Side-chain swaps in a minibinder against holo-[acyl-carrier-protein] synthase

The target is holo-[acyl-carrier-protein] synthase: MILGIGTDLANIDRMEKTLARFGERFRNRVFTPLEQAKAERRADVAGTYAKRWAAKEACSKALGTGLRMGIAWKDMSVANLETGQPVMRLTGWAAERLASMTPPGHEAVVHVSLTDDHPWAQAFVVIEARPRAAPPA

The starting binder is: MMTKEEKEKKLKNLEENLELLKDLMEYSKNPALAFIKFADSSDDGDGPYTLQEYIEAIERVKKQ

Structure prediction before any mutation:
């Protein structure tokens, strides 16, 4: 079942200005070390950061907390599967919120899809609850 | 008692964080939520967590 959905657009040129002006102060406040390592390896560094920013904004919308709960940007991290597919990894208050919205006997999966068409980066997040598999007999 | 050098470093750090907060609020499509996320994203442990706390901290350091 779908628990939440969110999308966001982020301007890559604007991200580039923030990166240039604030450097590690910005990067360390918003992005995990994993996310920074990924972005710094890419030809389009600013675009990769912009996608991660959009992903966190989209994830915040999908969690549906609004102003009731502050959730740190670093608690919503983009990681990659072995196939290269992006996924959201939640920690801290983000994980607590996800658990609270997940029905008993279910596990949540936070899907993310990323794209860009300069100057725009876009993220789309779907939170899905799946029935938890029974342990082997 | 802070030294002059410690006071200058602390004031610069607070002012730079306030400027970053302003920038991210402008970048976000939900400035109020960006503010809350900024406050919850502090890794320093000792810093102010709200806009009012930033303003008050700056004023206190200036008075020392």
């Amino acid at each position: 079942m779908i628990l939440g959905i969110g999308t966001d657009l982020a301007n890559i040129d604007r991200m580039e200005k923030t990166l240039a002006r604030f450097g590690e102060r910005f990067r360390n406040r918003v992005f995990t070390p994993l996310e920074q390592a990924k972005a710094e390896r890419r030809a389009d560094v600013a675009g990769t950061y912009a996608k991660r920013w959009a992903a966190k904004e989209a994830c915040s919308k999908a969690l549906g907390t609004g102003l009731r709960m502050g959730i740190a940007w670093k608690d919503m991290s983009v990681a990659n599967l072995e196939t290269g597919q992006p996924v959201m990894r939640l920690t801290g208050w983000a994980a607590e919120r996800l658990a609270s919205m997940t029905p008993p006997g279910h596990e949540a999966v936070v899907h993310v899809s990323l794209t860009d068409d300069h100057p725009w980066a876009q993220a789309f997040v779907v939170i899905e609850a799946r029935p938890r598999a029974a342990p082997p007999a | 008692m802070m030294t002059k050098e410690e006071k200058e470093k602390k004031l610069k750090n607070l002012e730079e964080n306030l400027e970053l907060l302003k920038d991210l609020m402008e970048y976000s499509k939900n400035p109020a939520l960006a503010f809350i996320k900024f406050a919850d994203s502090s890794d320093d442990g000792d810093g102010p967590y709200t806009l009012q706390e930033y303003i008050e901290a700056i004023e206190r350091v200036k008075k020392q």

All structures and outcomes here are model predictions, and experiments might show something different.

The first trial swaps Ser41 to Phe in a binder loop, where the serine hydrogen-bonds to the backbone of target Trp73. Compared with the starting design, the swap produces far looser predicted binding. The variant cannot be placed reliably on the target, so its contacts are unknown. Possibly the site needs the hydroxyl or lacks room for a ring. Ser41 stays.

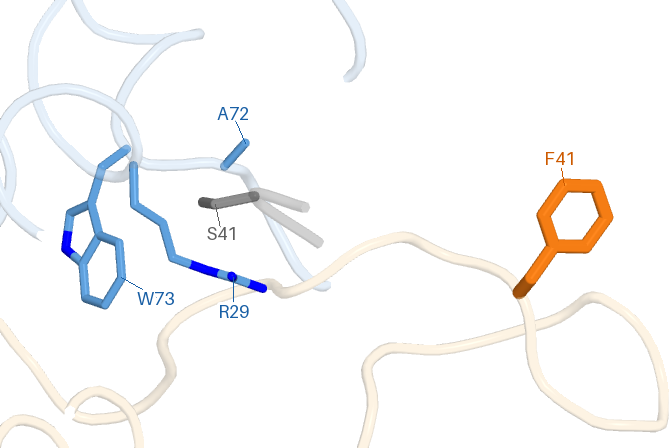
Ser41 to Phe, laid onto the earlier pose near target Arg29, Ala72 and Trp73, with the old side chain gray, the new one orange and target residues blue. Throughout, dashed lines are the polar contacts of just the one model drawn; the text follows the consensus of the predictions, so the two can differ.

In the binder's first helix, Asp23 forms a salt bridge and a backbone hydrogen bond with target Arg14, hydrogen-bonds to Thr18 and rests against Phe22. Swapping Asp23 to Thr is predicted to leave a stronger binder, and this becomes the best design so far. Threonine keeps only the Phe22 contact. Elsewhere some polar links break, while binder Glu16, Asn17 and Leu33 gain contacts with target Arg21, Arg29 and Leu67, respectively. The benefit may come from this wider adjustment, since the local losses do not explain it.

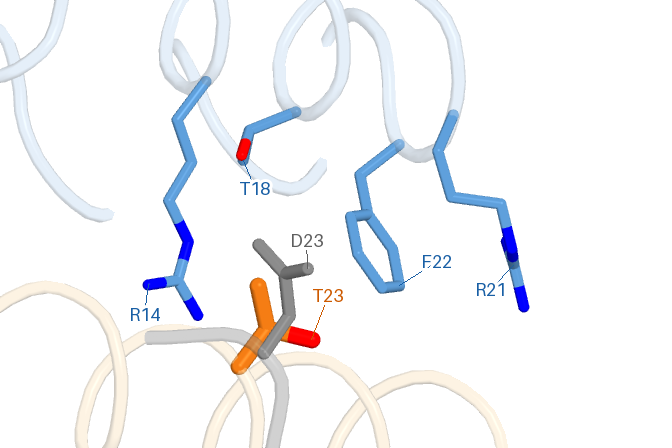
Asp23 to Thr, with target Arg14, Thr18, Arg21 and Phe22.

Earlier in that helix, Asn13 hydrogen-bonds to target Arg25 through both backbone and side chain. The Asn13 to Glu change seems to hurt predicted binding and is dropped. Glutamate forms salt bridges with target Arg25 and Arg29, but binder Glu16 loses its own, and binder Leu24 and Leu33 lose contact with target Trp73 and Leu67. The new charge pairs probably do not repay those losses.

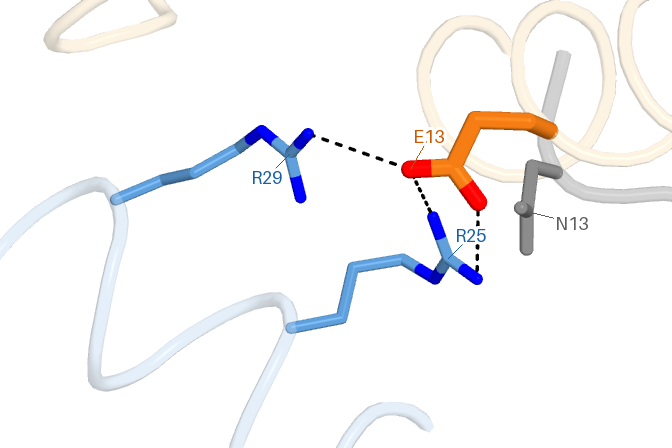
Asn13 to Glu, with target Arg25 and Arg29.

Tyr27, near the end of the same helix, hydrogen-bonds to the backbone of target Asn11 and lies against Arg14, Met15 and Trp53. The binder bearing Tyr27 to Met is predicted to engage the target more tightly than the best design so far, and the swap is kept. Methionine touches target Arg14, Thr18, Phe26 and Trp53. Its flexible, nonpolar chain likely fits against the two aromatic residues well enough to outweigh the lost hydrogen bond.

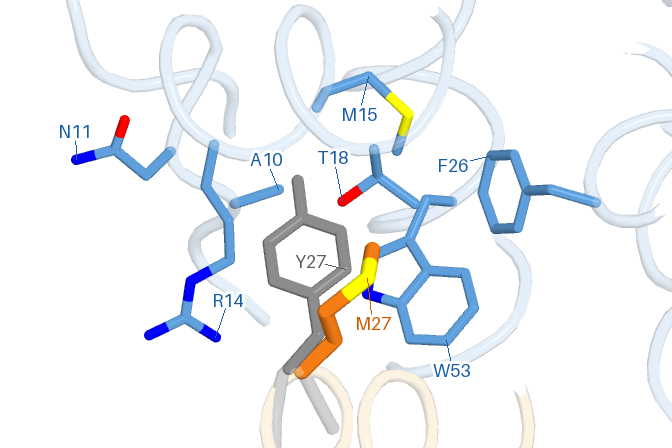
Tyr27 to Met, with target Asn11, Arg14, Met15, Thr18, Phe26 and Trp53.

The next trial replaces that methionine, which spans target Arg14, Thr18, Phe26 and Trp53. With Met27 to Ile, the modelled binder grips the target worse, so Met27 stays. Isoleucine retains only Arg14 and Trp53, and binder Ser28 loses its hydrogen bond to target Glu57. The shorter, branched chain apparently lacks the necessary reach.

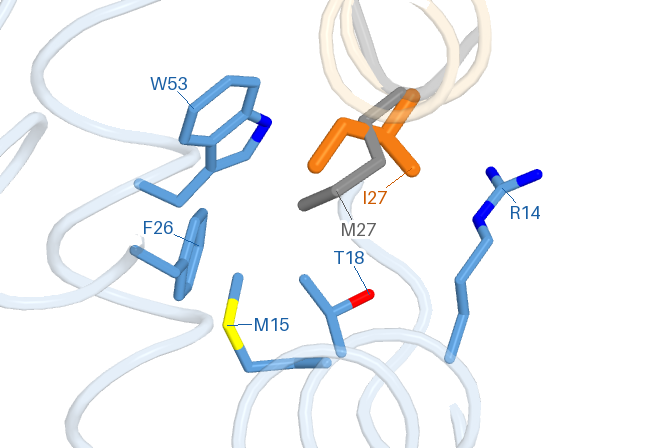
Met27 to Ile, with target Arg14, Met15, Thr18, Phe26 and Trp53.

Binder loop residue Phe38 only grazes target Arg29. With Phe38 to Met included, the binder is expected to track the best design so far closely. Methionine settles more fully against Arg29, but that contact seems to add little, and Phe38 is retained.

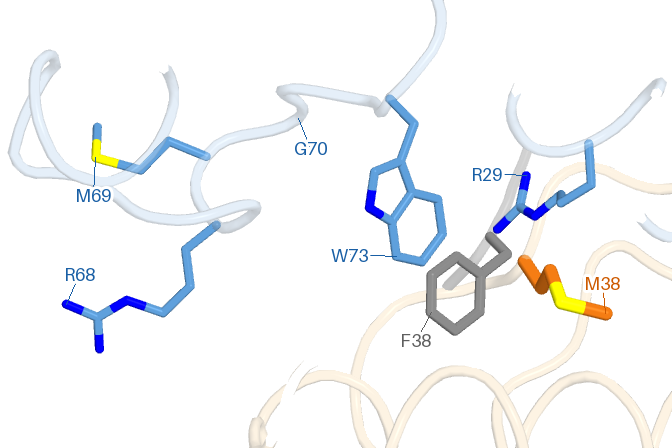
Phe38 to Met, with target Arg29, Arg68, Met69, Gly70 and Trp73.

In the same loop, Ile36 brushes target Leu67 and Arg68. Ile36 to Val produces predicted binding about equal to that of the best design so far. Valine makes similarly faint contact with target Arg68 and Met69, suggesting that little depends on the extra carbon. Ile36 stays.

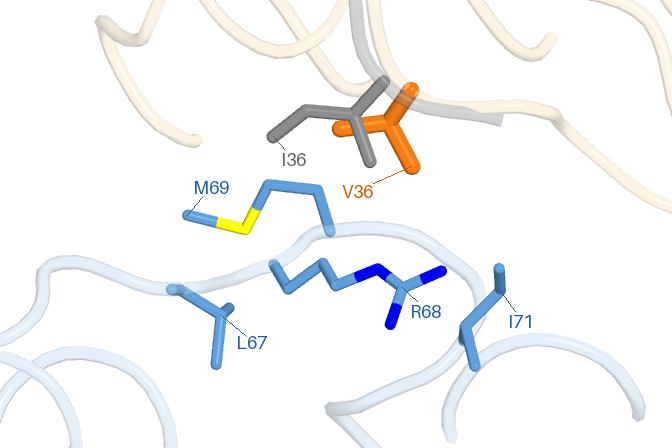
Ile36 to Val, with target Leu67, Arg68, Met69 and Ile71.

Glu26, on the binder's first helix, makes marginal contact with target Arg14. Swapping Glu26 to Arg is predicted to leave about as good a binder, and the swap is not kept. The new arginine is just as peripheral, which may be why reversing the charge matters so little.

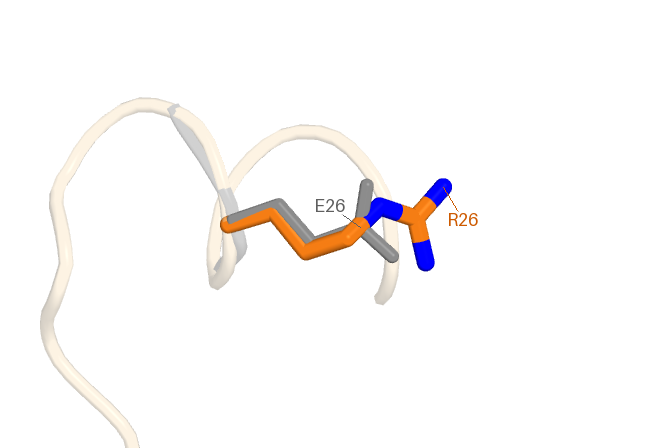
Glu26 to Arg, with no target residue near enough to be drawn.

Leu24, also on that helix, sits against the rings of target Phe26, Trp53 and Trp73. The Leu24 to Glu change seems to hurt predicted binding severely and is discarded. Glutamate forms a salt bridge with target Arg29 but keeps only Trp53 of the three rings, and binder Met27 loses target Phe26. Stripping water from a carboxylate in such a nonpolar site probably costs more than the bridge returns.

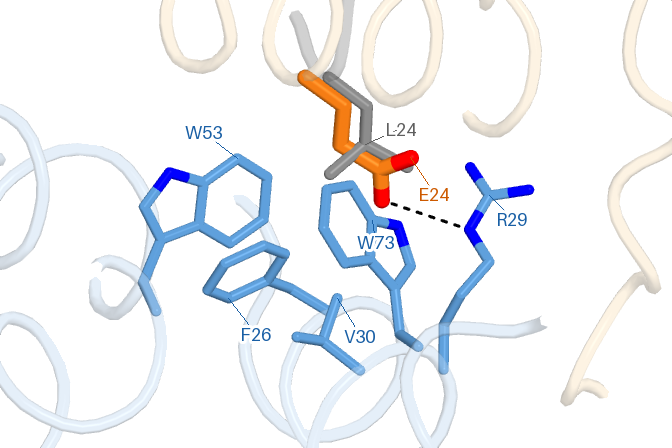
Leu24 to Glu, with target Phe26, Arg29, Val30, Trp53 and Trp73.

Another trial returns to binder Met27, in contact with target Arg14, Thr18, Phe26 and Trp53. The binder bearing Met27 to Glu is computed to engage the target far less tightly than the best design so far. Glutamate pairs with Arg14 and still touches Trp53, but the pose moves and the Thr18 and Phe26 contacts disappear. Charge seems a poor substitute for nonpolar reach here, and Met27 remains.

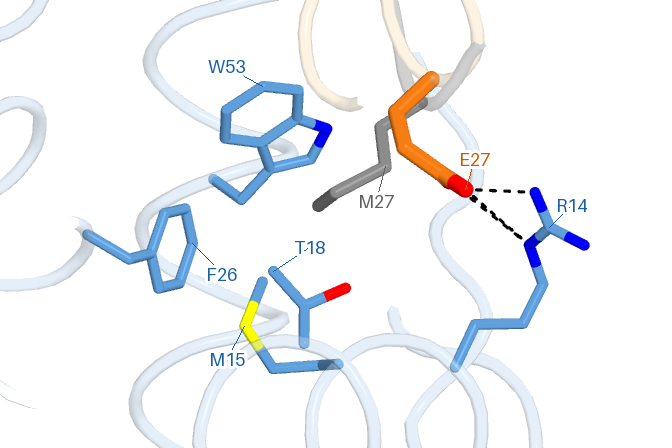
Met27 to Glu, with target Arg14, Met15, Thr18, Phe26 and Trp53.

Glu19, in the binder's first helix, leans on target Phe22. With Glu19 to Asn, the modelled binder grips the target about the same. Asparagine preserves the contact, which apparently needs no negative charge. Glu19 is carried forward.

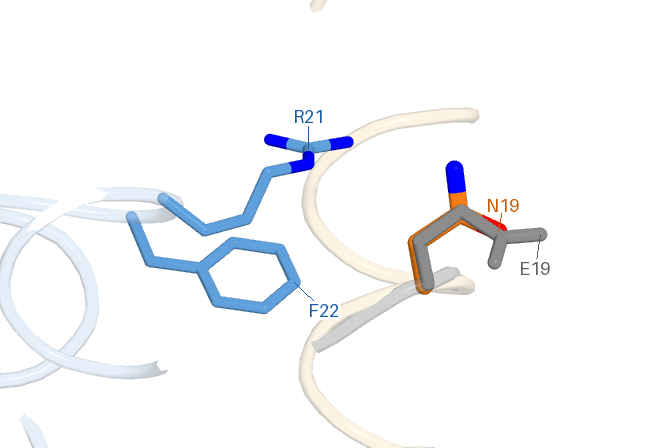
Glu19 to Asn, with target Arg21 and Phe22.

The following trial swaps Asn13 to His, replacing the binder amide that hydrogen-bonds to target Arg25. As long as this swap is included, the binder is expected to underperform the best design so far. Histidine finds no lasting partner, binder Asn17 also loses its bond to Arg25, and nearby salt bridges rearrange. The small amide may suit this polar network better than either histidine or glutamate, and it stays.

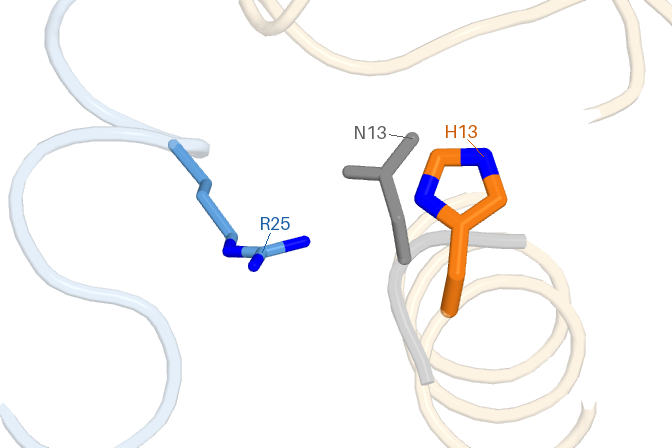
Asn13 to His, with target Arg25.

Binder loop residue Ala39 lightly touches target Arg29. Ala39 to Pro produces essentially equivalent predicted binding. Proline's contact is just as light, and restricting the backbone here appears to offer no advantage. Ala39 is retained.

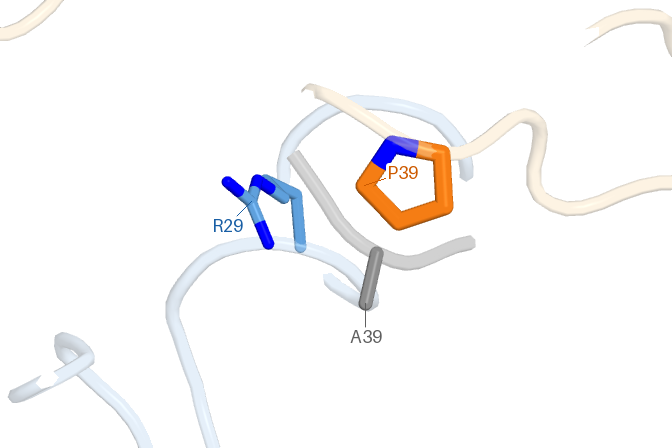
Ala39 to Pro near target Arg29, with the old binder laid onto the new pose.

Further along the loop, Pro48 has no persistent contact with the target. Swapping Pro48 to Met is predicted to leave a roughly equally good binder. Methionine finds no partner either, as would fit a position outside the interface, and Pro48 stays.

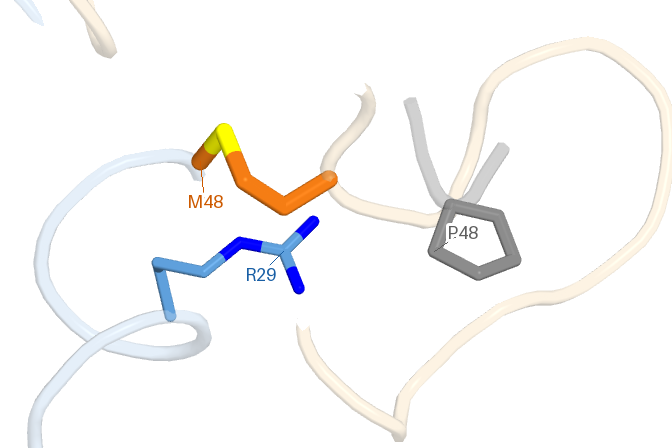
Pro48 to Met, with target Arg29 and the old binder laid onto the new pose.

Leu33, in the binder's second helix, nestles against target Leu67 and Trp73. The Leu33 to Val change seems to hurt predicted binding and is set aside. Valine holds Trp73 but loses Leu67, probably because it is too short to span both.

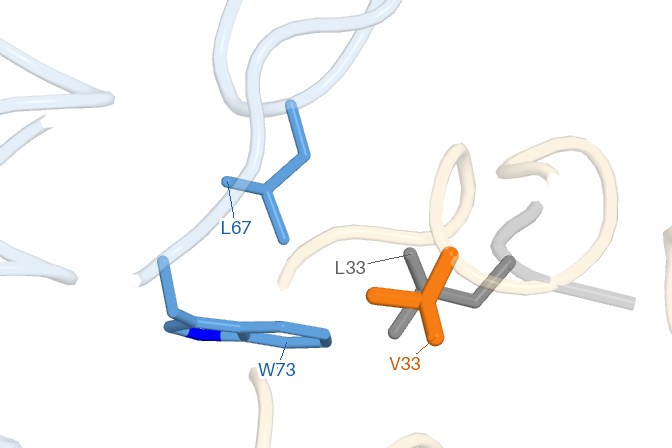
Leu33 to Val, with target Leu67 and Trp73.

Binder loop residue Asp40 has no stable target partner in the best design so far. The binder bearing Asp40 to Pro is predicted to engage the target more tightly, and the swap is kept. Proline lies against target Arg25, while binder Ser28 loses its hydrogen bond to target Glu57. The ring may both supply contact surface and hold the loop in a suitable shape.

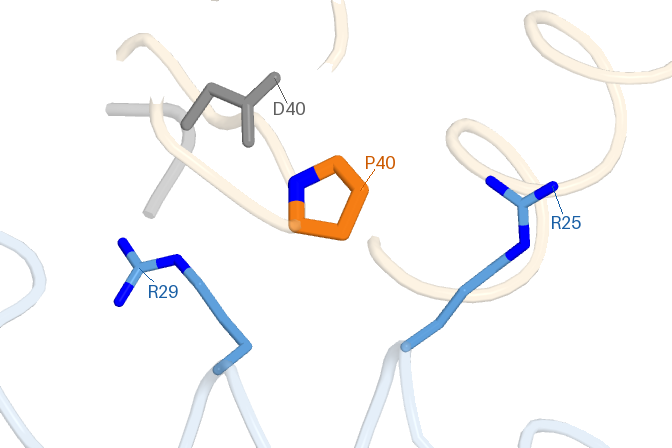
Asp40 to Pro near target Arg25 and Arg29, with the old binder laid onto the new pose.

The next trial replaces that proline where it meets target Arg25. With Pro40 to Gln, the modelled binder grips the target far worse, so Pro40 stays. Glutamine lies instead against target Gly70 and Ala72, and the binder shifts. Several polar links form, but binder Met27, Ser28 and Leu33 lose target Phe26, Trp53 and Trp73, respectively. This suggests that proline supports the pose that covers the aromatic patch.

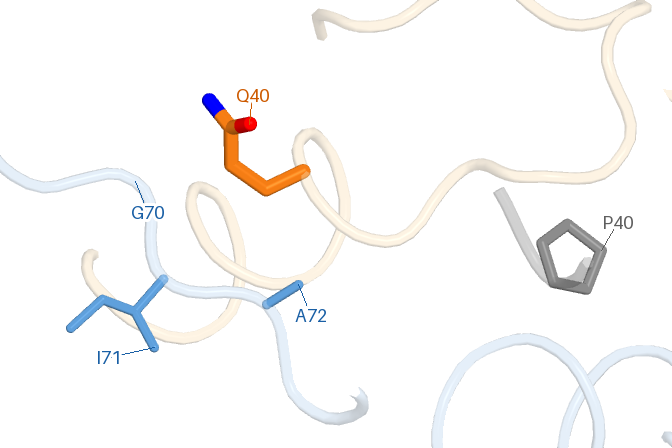
Pro40 to Gln near target Gly70, Ile71 and Ala72, with the old binder laid onto the new pose.

Binder Leu24 contacts target Phe26, Trp53 and Trp73. With Leu24 to Tyr included, the binder is expected to underperform the best design so far by a wide margin. Tyrosine keeps Phe26 and Trp53 and adds target Arg29 and Val30, but loses Trp73. Binder Asn13 and Ser28 also lose target Arg25 and Trp53. The larger, hydroxyl-bearing ring likely fits poorly and unsettles its neighbours. Leu24 remains.

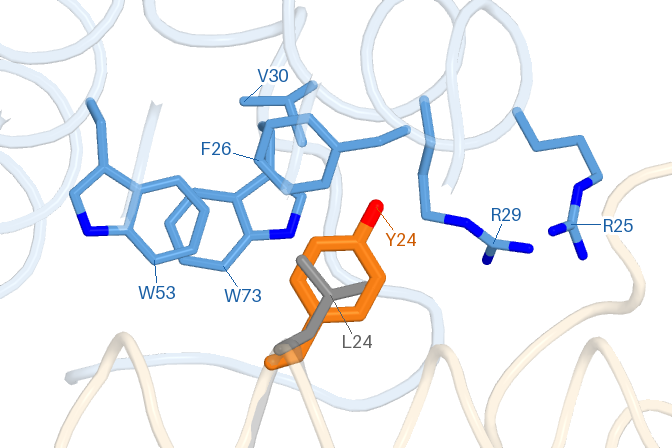
Leu24 to Tyr, with target Arg25, Phe26, Arg29, Val30, Trp53 and Trp73.

The best design overall carries Asp23 to Thr, Tyr27 to Met and Asp40 to Pro. It is predicted to bind far better than the starting design, and its interface is modelled with confidence.

Its sequence is: MMTKEEKEKKLKNLEENLELLKTLMEMSKNPALAFIKFAPSSDDGDGPYTLQEYIEAIERVKKQ

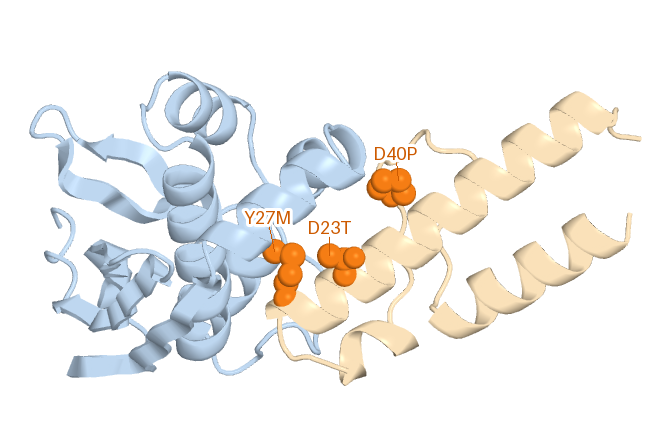
The final complex, with the target pale blue, the binder pale orange and side chains that differ from the start as orange spheres.

Against this target, the predictions favor well-fitted nonpolar side chains over the aromatic patch of Phe26, Trp53 and Trp73. In the binder, that means leucine at 24 touching all three rings, a long, flexible methionine at 27, and leucine at 33 reaching from target Trp73 to Leu67. Around this core they favor threonine over aspartate at 23, a small amide at 13 and proline at 40 to meet target Arg25, and serine over a bulky ring at 41. Binder positions 19, 26, 36, 38, 39 and 48 each tolerate the one swap tried.

The predictions disfavor negative charge or tyrosine at binder positions 24 and 27, and shorter, branched side chains at 27 and 33. Although the site is rich in arginine, glutamate at binder position 13, 24 or 27 weakens predicted binding even as it forms salt bridges, so charge pairs gained at the expense of nonpolar packing are best avoided.